# A nanobody interface with tubulin-specific chaperone A

The surface this nanobody covers on tubulin-specific chaperone A from Saccharomycetales is largely helical, with arginines and lysines set among leucines. All structures and outcomes described here are computational predictions, and none comes from a laboratory measurement.

The target, possibly one domain of the protein: MAPSKLDIKVKALQRLLREKTYYAKELDKQQKHLDSMKAGEGDEYEIKKQSELVAESKRMIPELEKKIETHKMELRKILDEYKGDENTELARRLI

The starting nanobody: QVQLVESGGGLVQAGASLRLSCAASGSIDDDDLFLLGWYRQAPGKQRELVAAILSTDGGINYADSVKGRFTISRDRAKNMVYLQMNSLKPEDTAVYYCNFLDISDDGNTESWGQGTQVTVSS

Predicted structure:
């Protein structure tokens, strides 16, 4: 069965949300590791490297938020015009 | 398995406020992606979404009929979900159900509470 336009967009939005969840978890771990290194006798070079990892993860989250918002807007437009028989409840919960 | 128990329903007059509570228990990982929310079903009507909150970013969605009057909120520490209902109207009369939907994978596992009756008299 070929997926519908609605189903494709819902799944794309779910994938983006899962990806953001992953990076949020990674950022939390990376930040805690950095804090531990700073509190202990961590090597300054390794602290700098860990800080750069934290910074990269911090940049990824706003990028994902922008993509998520774009997909929500597109999904809202699909739902506003939708006249089919598919279940739209998950889509409506996500937007 | 997630279990949901609603409370706070009752009989009130139009214009009144009411706060519903939902205690969630079981295997909930706050770092996972899931939806918590409220549905309602009036006599002779289909169950309809009232409000939902997304676990990770706190995104909130309301049915158009309740926007500006109802507020969903969550207390993560207590595993509680609340629905503050202000300016109640007779058409808000329904059984209100708490809902959990796991969307962290393609399984889409869903749980429902037993419901709590809200009756708004004119």
């Amino acid at each position: 069965m070929a997926p519908s336009k609605l189903d494709i967009k819902v799944k794309a939005l779910q994938r983006l949300l899962r990806e953001k969840t992953y990076y949020a978890k990674e950022l939390d771990k990376q930040q805690k590791h950095l804090d531990s290194m700073k509190a202990g006798e961590g090597d300054e070079y390794e602290i700098k490297k860990q800080s750069e990892l934290v910074a990269e993860s911090k940049r990824m989250i706003p990028e994902l938020e922008k993509k998520i918002e774009t997909h929500k807007m597109e999904l809202r437009k699909i739902l506003d015009e939708y006249k089919g028989d598919e279940n739209t409840e998950l889509a409506r919960r996500l937007i | 398995q997630v279990q949901l128990v609603e409370s706070g329903g009752g009989l009130v007059q139009a214009g009144a406020s009411l706060r519903l509570s939902c205690a969630a228990s079981g295997s909930i990982d706050d770092d996972d992606l899931f939806l918590l929310g409220w549905y309602r079903q009036a006599p002779g009507k289909q169950r309809e979404l009232v409000a939902a909150i997304l676990s990770t970013d706190g995104g909130i969605n309301y049915a158009d009929s309740v926007k500006g009057r109802f507020t969903i909120s969550r207390d993560r520490a207590k595993n509680m979900v609340y629905l503050q209902m202000n300016s109640l109207k007779p058409e808000d009369t329904a059984v209100y159900y708490c809902n959990f939907l796991d969307i962290s994978d393609d399984g889409n596992t869903e749980s429902w509470g037993q419901g709590t009756q809200v009756t708004v008299s004119s």

Numbering is sequential along each chain and follows no antibody scheme. Residues belong to the binder unless marked as the target's. At the outset, CDR1 lies against target L17, R18 and K25, CDR3 also engages target R18, and the framework and all three loops meet around target R93. Each design is made from, and compared with, the best so far, called the incumbent.

## 1. L33Y/N61D

L33Y/N61D: predicted binding deteriorates sharply versus the starting design, which remains the incumbent. L33 originally rests against target L17 and R18, while N61 hydrogen-bonds to the backbone of target R93 and contacts target I95. The variant cannot be placed reliably on the target. Tyrosine may be too bulky, and aspartate lacks asparagine's side-chain hydrogen-bond donor, but this design cannot separate the effects.

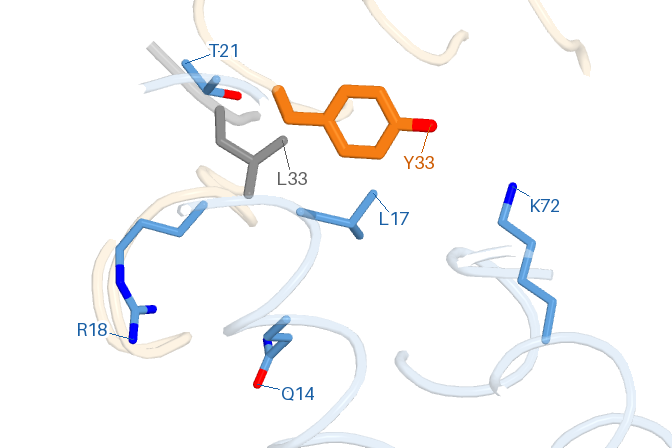
L33Y near target L17, R18 and T21, with the old side chain gray, the new one orange and target residues blue. In every panel, a dashed line is a polar contact in that particular model; the text follows the consensus of the predictions, so the two can differ.

## 2. D31E/D32E

The D31E/D32E variant is expected to bind on par with the incumbent and is not kept. E32 preserves the salt bridge from D32 to target K25, whereas E31 only grazes target T21 and K25, where D31 rests against the lysine. The flexible lysine can probably accommodate an acid one methylene longer.

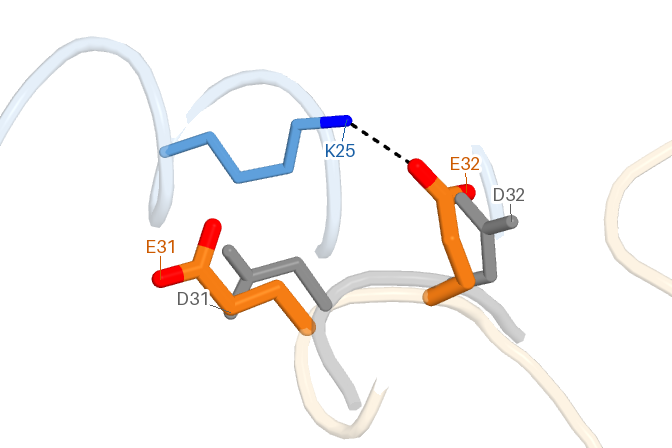
D31E and D32E beside target K25.

## 3. D31R

Variant D31R is modelled as a binder equivalent to the incumbent, so D31 stays. Arginine lies against target K25 as aspartate does, and S104 gains a backbone hydrogen bond with target R18. Tolerance of a charge reversal beside a lysine suggests that charge matters little at position 31.

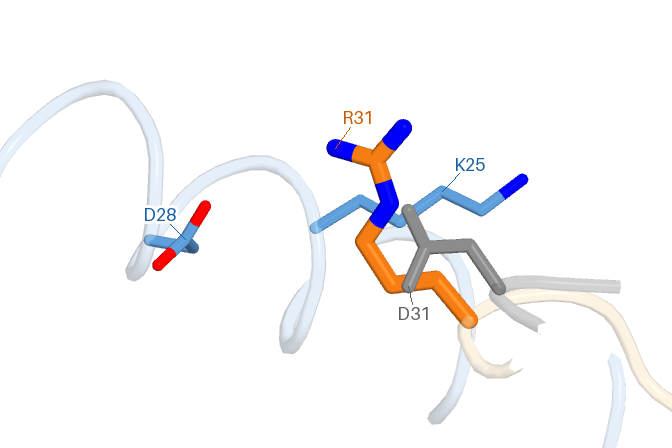
D31R with target K25 and D28.

## 4. A52G

In the A52G variant, the binder's predicted hold on the target is stronger, and it becomes the incumbent. A52, in CDR2, contacts target R93, whereas glycine has no consistent partner. S104 gains a backbone hydrogen bond with target R18, and E110 loses its salt bridge to target R93. These contacts do not readily explain the gain, although removing the methyl group may give target R93 more room.

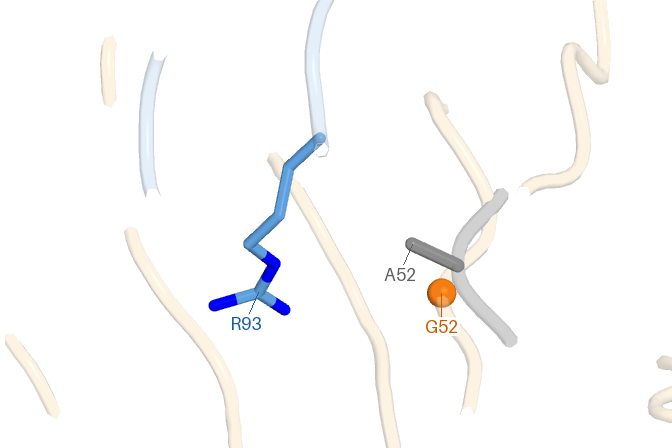
A52G beside target R93.

## 5. L33E/L36P

L33E/L36P: computed binding falls far below the incumbent's, and both replacements are discarded. E33 gives up the leucine's contacts with target L17 and R18 and merely brushes target T21. P36 makes a backbone hydrogen bond with target R93, which L36 only skims. R47 gains a salt bridge to target E89, but Y39 loses its hydrogen bond there. A charge in a nonpolar contact and a proline-constrained backbone are both plausible costs.

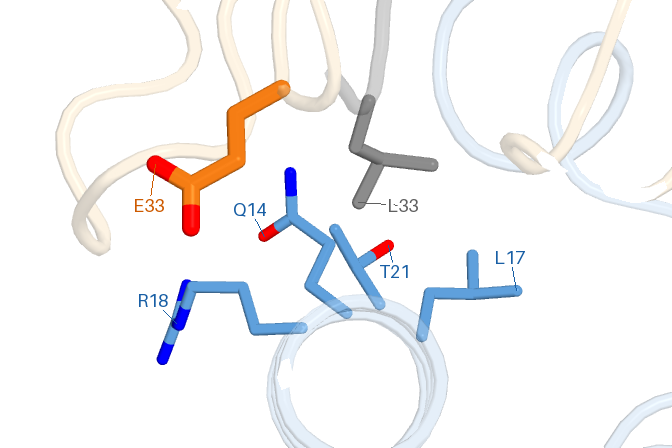
L33E among target Q14, L17, R18 and T21.

## 6. I103L/D105G

The I103L/D105G variant is predicted to bind about as well as the incumbent, which is retained. Both CDR3 positions keep their backbone hydrogen bonds with target R18, bonds that need no particular side chain. L103 adds packing against target Q14 and L90, and N108 bonds to target Q14, while N99 and S104 lose their bonds to target R93 and R18, respectively. Gains and losses may cancel.

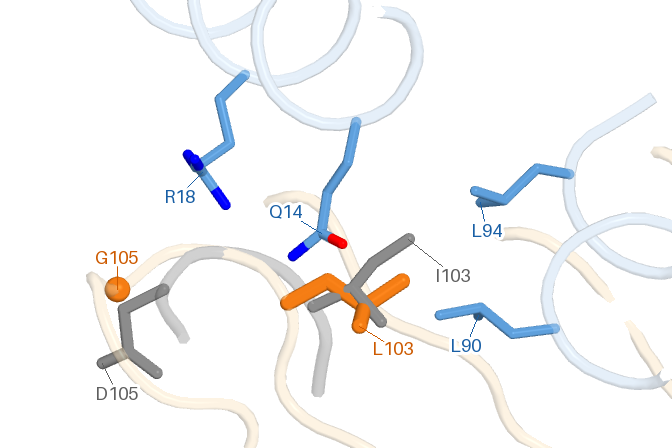
I103L and D105G with target Q14, R18, L90 and L94.

## 7. D31T/L35D

Variant D31T/L35D is modelled as a severely compromised binder and is dropped. In the incumbent, D31 lies against target K25 and L35 against target R93; the variant has no dependable modelled placement. Because position 31 tolerates other replacements, suspicion falls on L35D. Aspartate might attract an arginine, but it removes nonpolar surface that probably supports that long side chain.

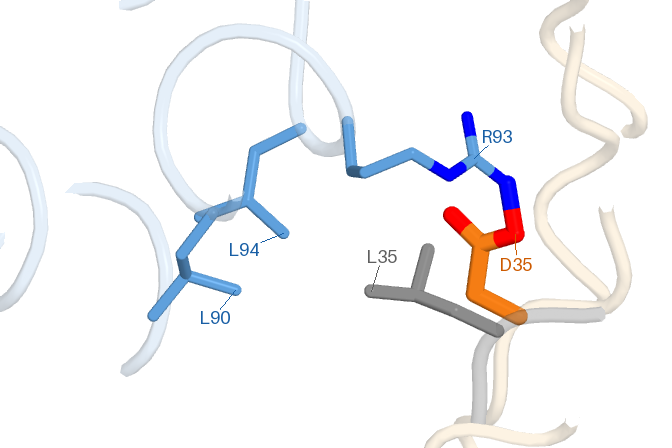
L35D near target L90, R93 and L94.

## 8. G37P

In the G37P variant, the computed hold on the target is much weaker, so G37 stays. Glycine is only marginally in contact with target R93, whereas proline sits against it. The ring may crowd the arginine or distort the binder's strand, since proline restricts backbone angles and lacks an amide hydrogen.

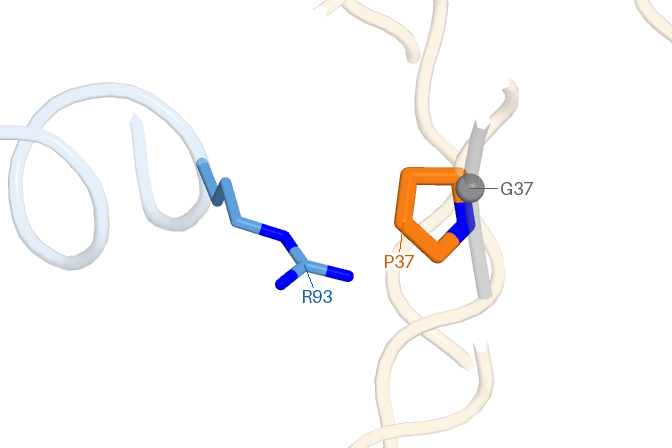
G37P beside target R93.

## 9. T56P/G59L

T56P/G59L: predicted binding improves over the incumbent, and both replacements are carried forward with A52G. L59 reaches target L94 and I95, where glycine has no lasting contact. T56 grazes target L17 and T21, and P56 only the latter. L54 shifts from target L17 to L94, L36 gains a backbone hydrogen bond with target R93, and N99 and D57 lose their links to target R93 and K72, respectively. New hydrophobic contact or a stiffer CDR2 could account for the improvement.

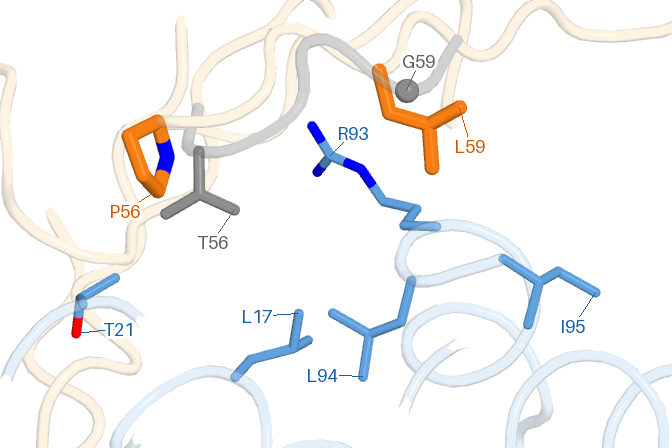
T56P and G59L with target L17, T21, L94 and I95.

## 10. I53V

The I53V variant is expected to match the incumbent in binding and is not adopted. Either residue makes only glancing contact with target R93. Valine keeps the branched, nonpolar character of isoleucine, and the interface appears indifferent to the missing carbon.

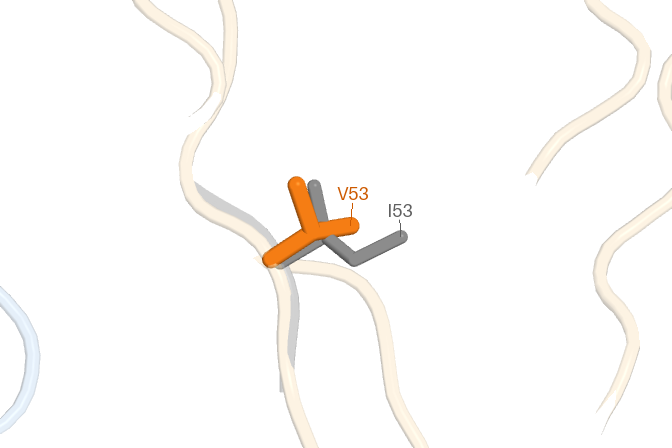
I53V, with no target residue near enough to be drawn.

## 11. G52A/L59G

Variant G52A/L59G is predicted to be a poorer binder than the incumbent, which stands. Alanine again rests against target R93, and position 59 loses target L94 and I95. Hydrogen bonds from N61 and N99 to target R93 return, while that from L36 disappears. The result agrees with the benefit of glycine in design 4, but leaves the contribution of L59 unresolved.

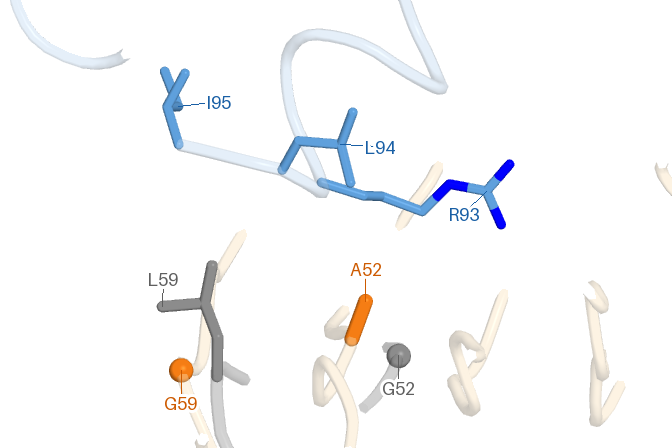
G52A and L59G with target R93, L94 and I95.

## 12. L54S/I103L

In the L54S/I103L variant, the modelled hold on the target is stronger, and both replacements enter the incumbent. Position 103 exchanges a backbone hydrogen bond with target R18 for one with target Q14, and the leucine settles against target Q14 and L90. N108 also bonds to target Q14. Positions 54 and 59 both lose contact with target L94, leaving S54 without a regular partner. The contacts point to I103L as the likelier cause, though this pair does not isolate it.

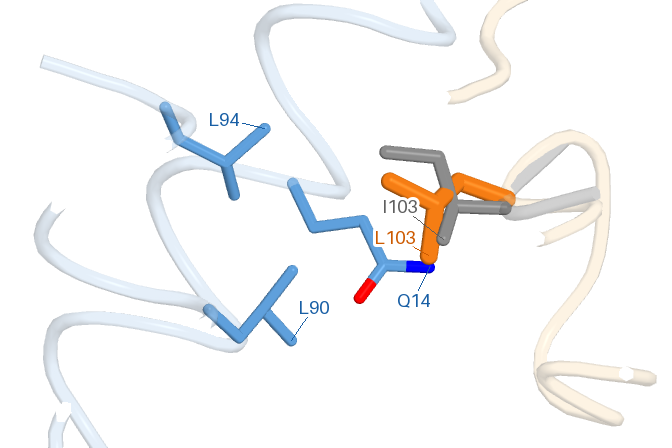
I103L with target Q14, L90 and L94.

## 13. D29Y/L33K

D29Y/L33K: predicted binding deteriorates greatly, and the incumbent is unchanged. The replacements remove an acid that pairs with target K25 and the leucine that covers target L17 and R18. The variant's position on the target is too uncertain to assign new contacts. Lysine would plausibly be disfavored beside a leucine and a like-charged arginine, and losing the salt bridge may add to the cost.

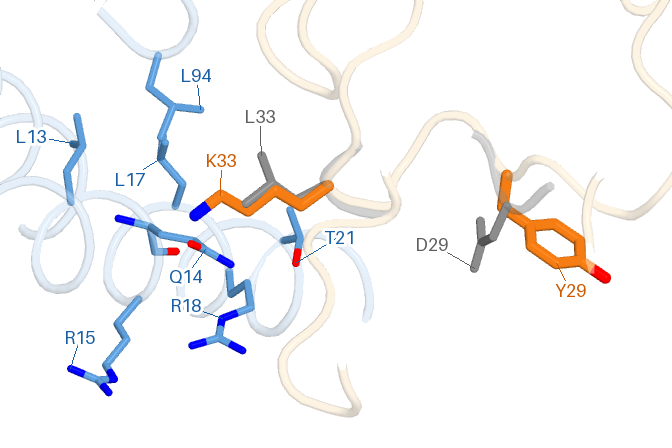
D29Y and L33K, laid onto the earlier design's pose, with target residues including Q14, L17, R18 and T21.

## 14. P56I

The P56I variant is expected to bind more weakly than the incumbent, so proline is kept. P56 rests against target T21, whereas isoleucine contacts target L17 and K20. A larger hydrophobic side chain thus finds partners without helping, which suggests that proline contributes through loop shape or its fit against the threonine.

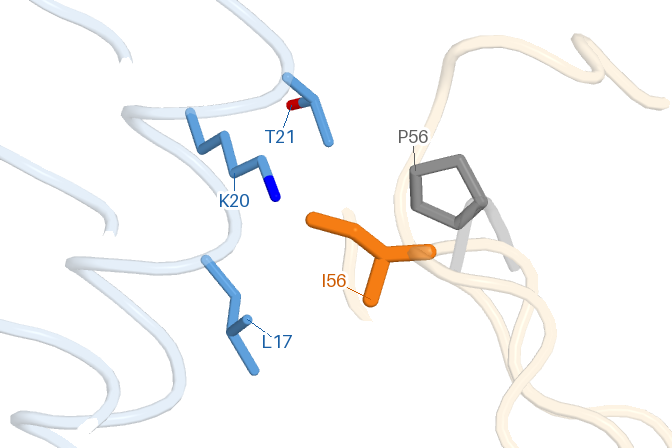
P56I with target L17, K20 and T21.

## 15. L103I

Variant L103I is computed to be a weaker binder, and the incumbent keeps leucine. Isoleucine returns the backbone hydrogen bond to target R18 and gives up target Q14 and L90. N108 loses target Q14 and P56 loses target T21, although L59 regains target L94. This reversal isolates a benefit of leucine, whose branching probably fits the site better. The neutral outcome of design 6 suggests that accompanying residues can mask or alter that benefit.

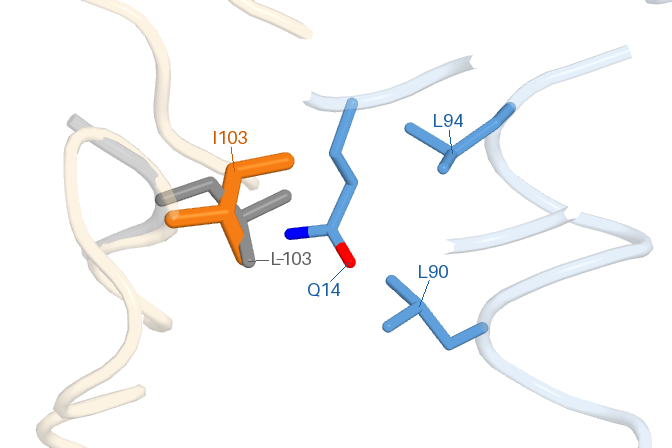
L103I with target Q14, L90 and L94.

## 16. G52R/D105L

In the G52R/D105L variant, the predicted hold on the target is far weaker, and neither replacement is kept. G52 just reaches target R93 and D105 has a backbone hydrogen bond with target R18, but no trustworthy arrangement emerges for the variant. Arginine would bring bulk and positive charge beside target R93, where even alanine is disfavored. A contribution from D105L cannot be excluded.

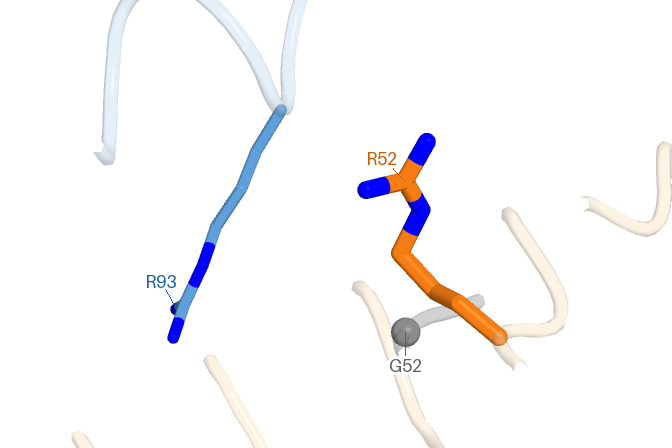
G52R beside target R93.

## 17. L33Y

L33Y: modelled binding deteriorates steeply versus the incumbent, so L33 stays. Tyrosine keeps contact with target L17 but trades target R18 for target T21 and L94. L103 also loses its hydrogen bond and packing with target Q14. The larger ring appears to disturb the neighboring CDR3 contacts, and this replacement alone could explain the loss in design 1.

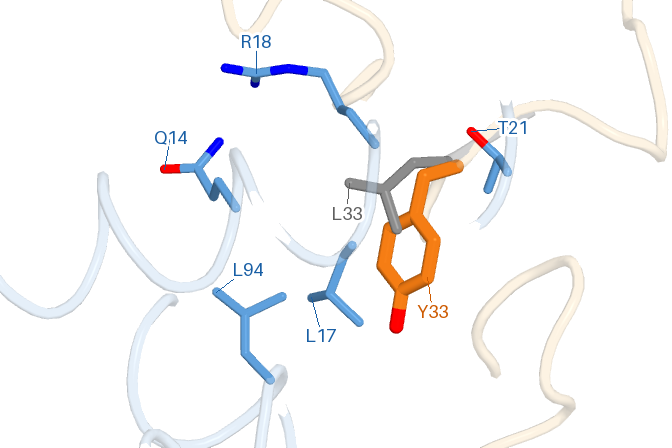
L33Y among target Q14, L17, R18, T21 and L94.

## 18. D32N/G52A

The D32N/G52A variant is predicted to bind much more weakly than the incumbent and is set aside. The salt bridge from D32 to target K25 becomes a hydrogen bond from neutral asparagine. Alanine, like glycine, only skims target R93, but L36 loses its backbone bond with that residue, and N61 trades packing against it for a hydrogen bond to its backbone. Lost charge pairing and the restored methyl group may both contribute.

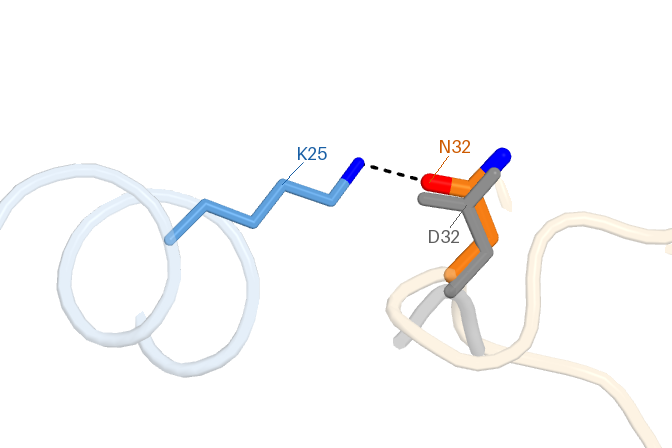
D32N beside target K25.

## The resulting binder

The best binder overall is design 12, which carries A52G/L54S/T56P/G59L/I103L. Its predicted binding is far better than that of the starting nanobody, and its interface is modelled with confidence.

Its sequence is: QVQLVESGGGLVQAGASLRLSCAASGSIDDDDLFLLGWYRQAPGKQRELVAGISSPDGLINYADSVKGRFTISRDRAKNMVYLQMNSLKPEDTAVYYCNFLDLSDDGNTESWGQGTQVTVSS

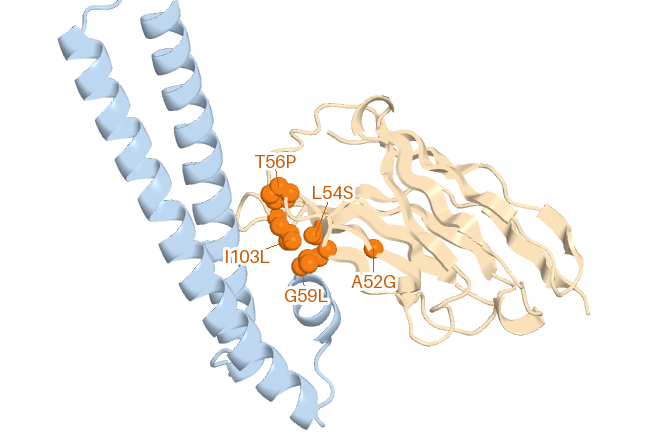
The final complex, with the target pale blue, the binder pale orange and side chains that differ from the start as orange spheres.

## What the target wants from a binder

The predictions favor a binder that surrounds target R93 without crowding it. L35, L49 and N61 supply packing, Y39 and the L36 backbone supply hydrogen bonds, and glycine is preferred at positions 37 and 52. Leucine is favored at position 33, against target L17 and R18, and at position 103, against target Q14 and L90. Proline suits position 56 better than isoleucine, while the separate merits of S54 and L59 remain unestablished.

Acidic residues complement the target's basic ones: D29 and D32 pair with target K25, D57 with target K20, and D106 with target R18. Position 32 appears to accept either acid, and position 31 tolerates even arginine.

The predictions argue most directly against tyrosine at position 33, proline at 37 and an added side chain at 52. On the less certain evidence of paired replacements, they also disfavor charge at positions 33 and 35 and removal of the acid at 32.